# Mutating a minibinder against yeast YML079W

The target is YML079W, an uncharacterized protein from Saccharomyces cerevisiae.

Target sequence: MSANVQEAANAAIEPASFVKVPMPEPPSSLQQLINDWQLIKHREGGYFKETDRSPYTMEVEKPVNGGSGNTEMVTRNQSTLIYYLLTPDSPIGKFHKNINRIIHILQRGKGQYVLVYPDGQVKSFKVGFDYKNGEVSQWVVPGGVFKASFLLPNEEFDNGFLISEVVVPGFDFEDHTFLKGEDELKHLVGPEKAAELAFLA

Starting minibinder: MSEEEERQEDLVTYLAAMPGDNAIEELGKYLFLKKKSGKISEEEAEELFEKLSKKLYEQDPELKEITFEELKKRVEEKMEEFEEKDKQ

Computed backbone of the complex, before any changes:
Amino acid sequence: MSANVQEAANAAIEPASFVKVPMPEPPSSLQQLINDWQLIKHREGGYFKETDRSPYTMEVEKPVNGGSGNTEMVTRNQSTLIYYLLTPDSPIGKFHKNINRIIHILQRGKGQYVLVYPDGQVKSFKVGFDYKNGEVSQWVVPGGVFKASFLLPNEEFDNGFLISEVVVPGFDFEDHTFLKGEDELKHLVGPEKAAELAFLA
Amino acid sequence: MSEEEERQEDLVTYLAAMPGDNAIEELGKYLFLKKKSGKISEEEAEELFEKLSKKLYEQDPELKEITFEELKKRVEEKMEEFEEKDKQ
Repeated sequence: MSANVQEAANAAIEPASFVKVPMPEPPSSLQQLINDWQLIKHREGGYFKETDRSPYTMEVEKPVNGGSGNTEMVTRNQSTLIYYLLTPDSPIGKFHKNINRIIHILQRGKGQYVLVYPDGQVKSFKVGFDYKNGEVSQWVVPGGVFKASFLLPNEEFDNGFLISEVVVPGFDFEDHTFLKGEDELKHLVGPEKAAELAFLA
Repeated sequence: MSEEEERQEDLVTYLAAMPGDNAIEELGKYLFLKKKSGKISEEEAEELFEKLSKKLYEQDPELKEITFEELKKRVEEKMEEFEEKDKQ
């Protein structure tokens, strides 16, 4: 059985109350983790830290901004690695995409991912270690696919959701794009689905 | 806030989440490329250097081990390294 997102069971999108109305602070255990690991809160959601950036580099082809169809050669670190954490005070990672694919690995807790493909297809799956009930613990998001995530309630990690992300070729800020709001979402998936997913935009 | 300012804030947040030496090098690279682009004046490049270095210093807990003046010196050194590589 493949662990890739194309084969994950499609899940209903039913966010918990603290996803809809985030709490003012994380639980003390998660706050201690944030402090000890010096995780940085991102304004689009979650807490993160880059823990490795390969000193080896590679040349990659990148589309030139402006949509001309031309490419340019850019230098990238061969790989990068981050921790990413959702908590009840910051329970949403808003829609964004990367030029390159991203490997995701569950560390602790539970969450849910929502992917929006360029053709408007929407896929959602739950993340956890309960594989018998359709949860996945490793997943790859293809380049050019919008991804968002939200925290699922769980006792095992005090309502936290901690993952690692590996990017190959390594992450560069110029490769990253946030969804530009509800209008872009509506254009991609239509008005009904956009209303359902608006809390992630 | 302008789109450019939002992206600069996002950049600094990402840099603050790196080990300090990586953050310094990546900021140096960004500033070098911005200056090389020719789309901003030297005065604008100096203002950007000061602005982003200060924002990074304020947000990155690892950088508090050095002074702000030392941070700026190290960023300038990285920019110079990129300039030398570009000439070769």

All structures and binding changes here are computed predictions, not measurements.

## 1. A16→I

Binder A16, in the first helix, only grazes target I40. With isoleucine there, predicted affinity is about the same, so the starting sequence remains the working design.

The larger side chain rests against target I40, but other contacts shift, and binder E62 loses its salt bridge to target K49. Gains and losses may cancel.

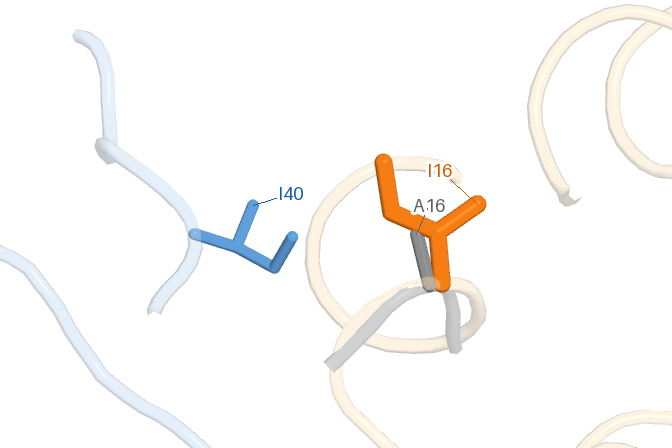
Binder A16→I beside target I40, with the old side chain in gray, the new one in orange and the target in blue. Dashes in these pictures mark polar contacts in a single prediction; only those that persist from model to model count as bonds in the text.

## 2. R7→K and N22→D

Binder R7, in the first helix, lies against target F173 and hydrogen bonds to the backbone of target F173 and H176. Binder N22, in the second helix, skims target E50 and R53. The mutant is predicted to destabilize the complex severely and is dropped.

The binder adopts a different pose, with its D22 against target I40. The lysine still touches target F173 but bonds only to H176. Repulsion between the aspartate and target E50 could disfavor the original pose, though this mutant cannot separate the two mutations.

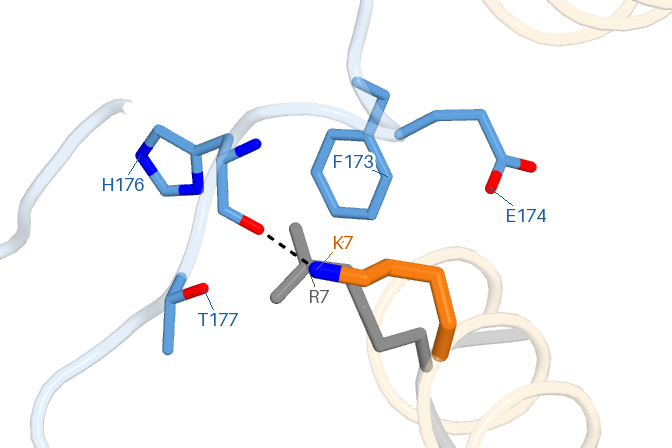
Binder R7→K near target F173, E174 and H176, with the old binder laid onto the new pose.

## 3. M18→W and E26→Y

Binder M18 sits in a loop against target E50. Binder E26, in the second helix, touches target R53 and lies near the like-charged target D172. Making both aromatic leaves predicted affinity essentially unchanged, and neither mutation is kept.

The tryptophan spans target E50, R53 and F171, while the tyrosine hydrogen bonds to target D172 and the F173 backbone. Losses may offset this: binder Y14 gives up its hydrogen bond to target E50, and binder E62 its bridge to target K49.

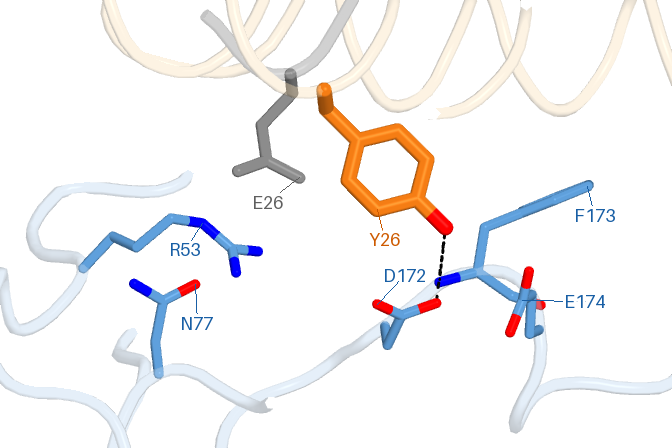
Binder E26→Y with target R53, D172 and F173.

## 4. R7→K and L71→F

Binder R7, which bonds to the target backbone, changes alongside binder L71, a fifth-helix residue with no lasting target contact. The predicted effect is neutral, and the working design stands.

The lysine stays against target F173 without the backbone bonds, and the phenylalanine gains no lasting contact. Those bonds appear dispensable here, which casts suspicion on N22→D, alone or in combination, in mutant 2.

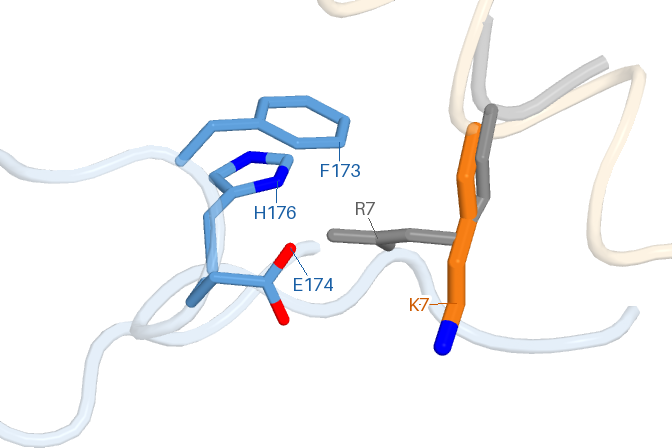
Binder R7→K with target F173, E174 and H176.

## 5. Y14→E

Binder Y14, in the first helix, nestles against target F48, E50 and F171 and hydrogen bonds to target E50 and R53. Glutamate is predicted neither to stabilize nor to destabilize the complex, and is not adopted.

It still touches target F48 and F171 and finds a hydrogen bond to target H42. Meanwhile, binder R7 trades its backbone bonds for a salt bridge to target E174. These polar contacts may compensate for the missing ring.

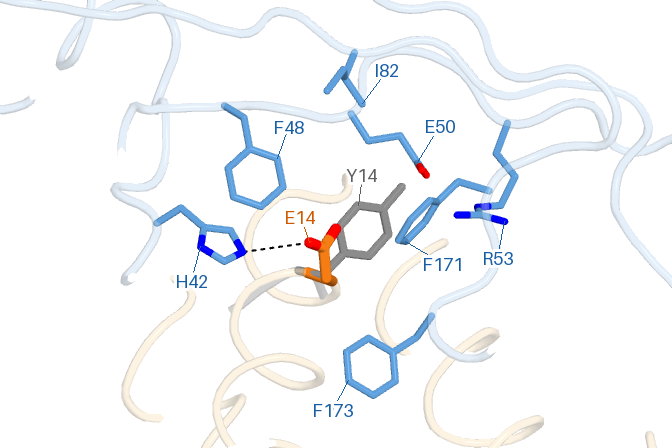
Binder Y14→E among target H42, F48, E50, R53 and F171.

## 6. Y14→F and K34→H

This mutant removes the hydroxyl of binder Y14, the residue bonded to target E50 and R53. It also changes binder K34, in the second helix and off the interface. Predicted affinity is slightly higher, and both mutations enter the working design.

Binder F14 settles among the rings of target H42, F48, F171, F173 and H176, while binder H34 stays off the interface. Without a hydroxyl to satisfy, the ring may fit this aromatic pocket more freely, but neither mutation is tested alone.

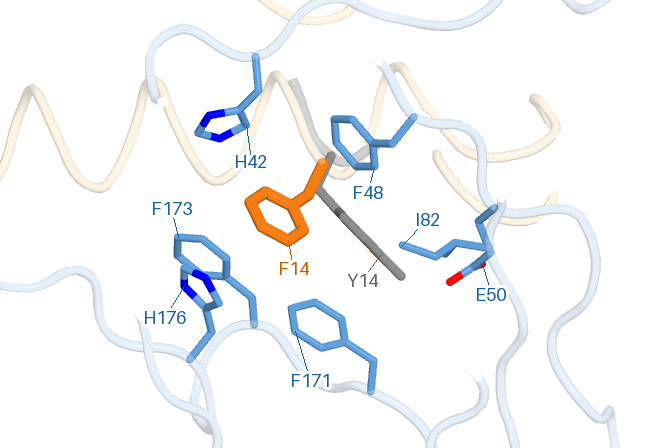
Binder Y14→F among target H42, F48, F171, F173 and H176.

## 7. E26→Q

In the new working design, binder E26 forms a salt bridge with target R53 while sitting near the acidic target D172. Glutamine makes little difference to predicted affinity and is set aside.

It still leans on target R53. Removing the charge probably sacrifices an attraction and relieves a repulsion in similar measure.

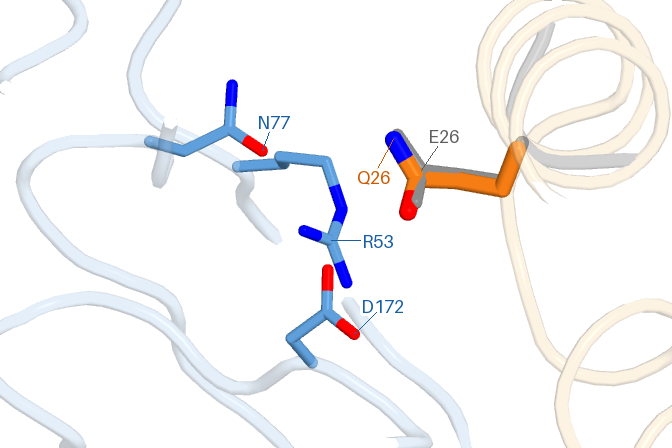
Binder E26→Q with target R53, N77 and D172.

## 8. P19→S

Binder P19, in the loop after the first helix, just brushes target E50. Serine is predicted to stabilize the complex slightly and joins the working design.

Its contact with target E50 is equally faint, so contacts do not explain the gain. Freeing the backbone from proline's ring may let the loop relax.

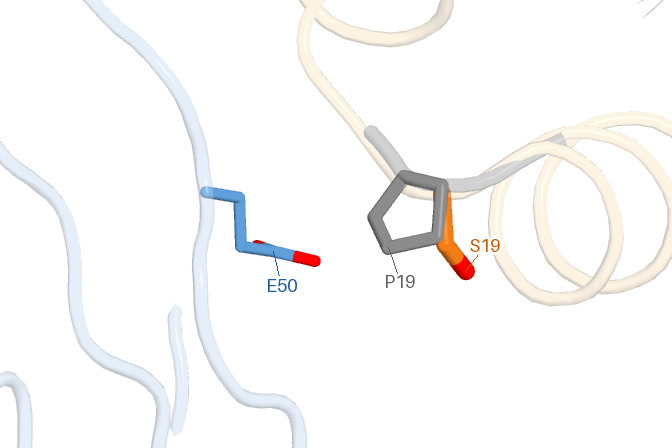
Binder P19→S beside target E50.

## 9. E26→Q with S19 present

Binder E26 still bridges to target R53, close to target D172. On this background, glutamine again leaves predicted affinity level, and glutamate stays.

The glutamine touches target R53, and binder Y30 now meets target F173. The loop mutation does not seem to alter the balance of charges here.

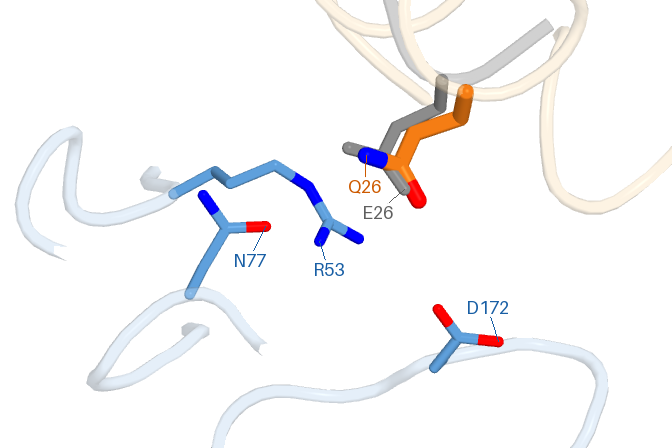
Binder E26→Q near target R53, N77 and D172.

## 10. E26→Q and Q59→H

The same swap beside target R53 is paired with a mutation of binder Q59, a third-helix residue without a persistent target contact. The complex is predicted to be about as stable as before, and neither is retained.

Binder Q26 rests on target R53, and the histidine finds no partner on the target. Binder F14 exchanges contact with target H42 for target F178, apparently an even trade.

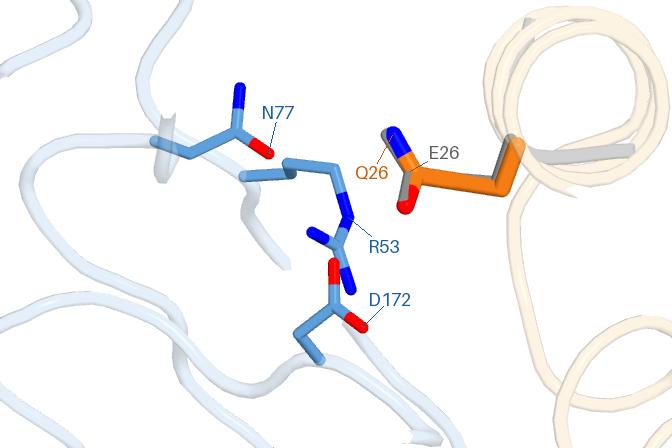
Binder E26→Q alongside target R53, N77 and D172.

## 11. T13→E

Binder T13, in the first helix, lies against target H42 and F48. Predicted affinity holds steady with glutamate, so the working design keeps threonine.

The glutamate leaves target F48 and hydrogen bonds to target H42 and the R43 backbone. However, binder D10 now sits near the like-charged target E44, and binder E26 loses its bridge to target R53. These costs may absorb any benefit.

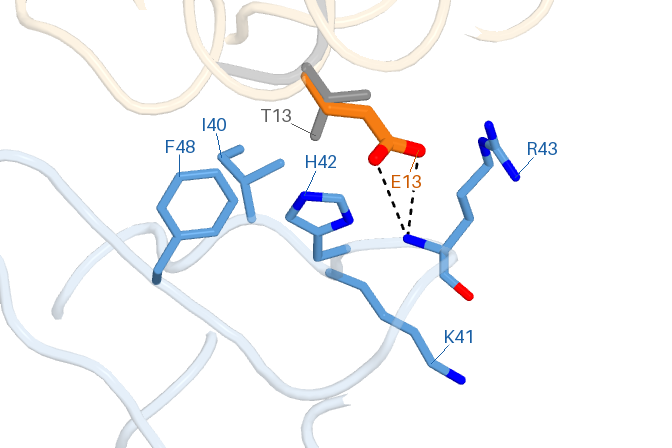
Binder T13→E with target H42, R43 and F48.

## 12. D21→A and E26→Q

Two acids leave the binder's second helix: D21, which has no regular target contact, and E26, the partner of target R53. Predicted affinity hardly moves, and the mutant is not carried forward.

The alanine stays clear of the target, and the glutamine touches target R53. Binder E6 gains a bridge to target R43 as binder R7 loses its bond to target H176, possibly balancing out.

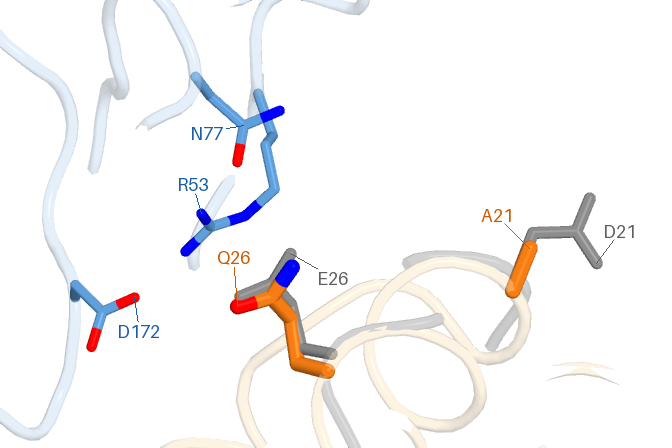
Binder E26→Q and D21→A, with target R53, N77 and D172.

## 13. E26→D and K29→D

Binder E26 pairs with target R53. A turn further along, binder K29 bridges to target D172, bonds to the backbone of target T75 and lies near target R76. With both changed to aspartate, predicted affinity is far lower, and the mutant is discarded.

The binder cannot be placed reliably, so its new contacts are unknown. Reversing the charge facing target D172 plausibly turns attraction into repulsion, although shortening binder residue 26 may also contribute.

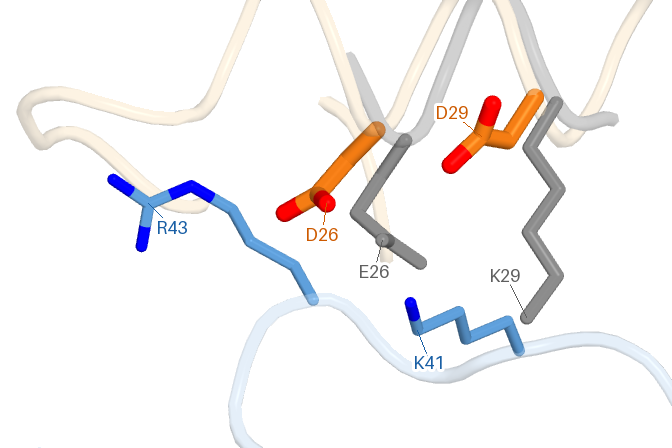
Binder E26→D and K29→D with target K41 and R43, the old binder laid onto the new pose.

## 14. R7→K and T13→E

Binder R7 touches target F173 and bonds to the nearby backbone, while binder T13 contacts target H42 and F48. Together, these mutations are predicted to destabilize the complex, and both are rejected.

The glutamate bonds as in mutant 11, but the lysine scarcely reaches target F173, and binder E26 parts from target R53. Each mutation appears earlier in a neutral mutant, so the interface may tolerate one disturbance along this helix but not both.

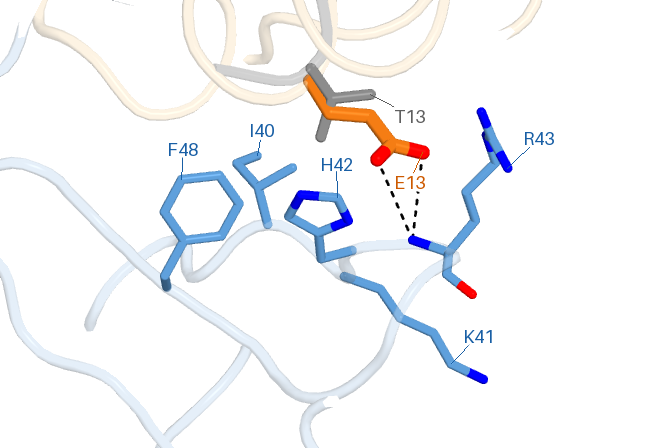
Binder T13→E near target H42, R43 and F48.

## 15. Q8→L and D60→N

Neither binder Q8, in the first helix, nor binder D60, in a loop, contacts the target consistently. Predicted affinity is higher with this pair of mutations, and the mutant becomes the working design.

Neither new residue engages the target, though binder E6 gains a salt bridge to target R43. That bridge also appears in neutral mutant 12, so contacts alone do not explain the result. Leucine may favor the helix, or asparagine may suit the loop; their contributions are not separated.

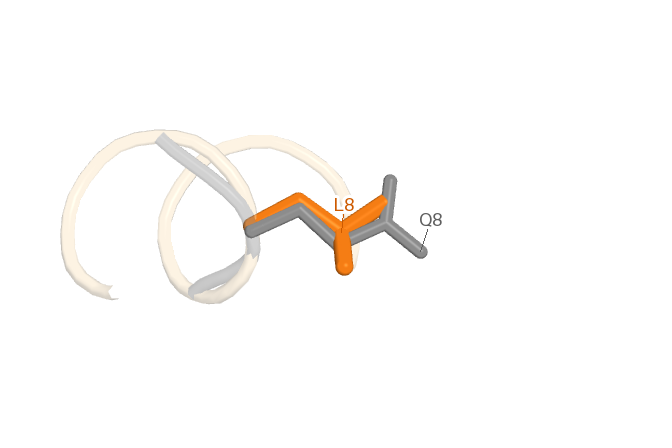
Binder Q8→L, with no target residue near enough to appear.

## What this target wants

The best design carries Q8→L, Y14→F, P19→S, K34→H and D60→N. Its predicted affinity is far higher than that of the start, and its interface is modelled with confidence.

Final minibinder: MSEEEERLEDLVTFLAAMSGDNAIEELGKYLFLHKKSGKISEEEAEELFEKLSKKLYEQNPELKEITFEELKKRVEEKMEEFEEKDKQ

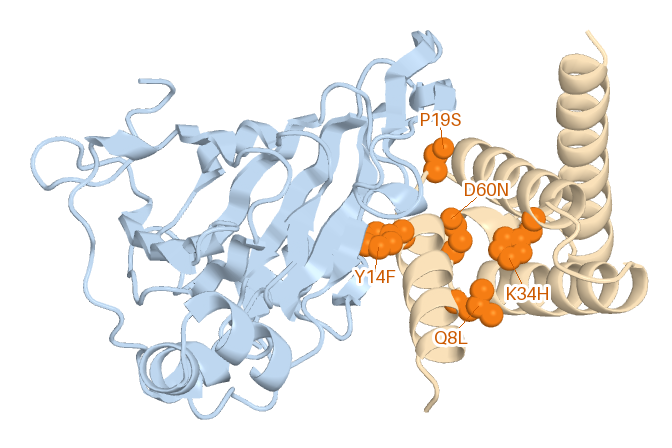
The final complex, with the target in pale blue, the binder in pale orange and the mutated side chains as orange spheres.

The predictions favor a first helix that covers the target's aromatic patch. Binder position 14 suits phenylalanine, surrounded by target H42, F48, F171, F173 and H176, although glutamate matches the original tyrosine. Binder R7, D10 and L11 gather around target F173. The small binder residues T13 and A17 lie against target F48, and the alanine's backbone bonds to that of target E50.

Around this core, the modelled interface pairs opposite charges. Binder E6 and D10 meet target R43, binder E3 meets target K180, binder E62 meets target K49, and binder K29 meets target D172. Binder position 26, between opposite target charges, accepts glutamate or glutamine equally well.

The predictions argue against aspartates at both binder positions 26 and 29, and against combining R7→K with N22→D or T13→E. Extra bulk at binder positions 16, 18 and 26 adds contacts without raising predicted affinity. Overall, the predictions favor preserving the aromatic core and its charged rim while exploring the binder's loops and noncontacting positions.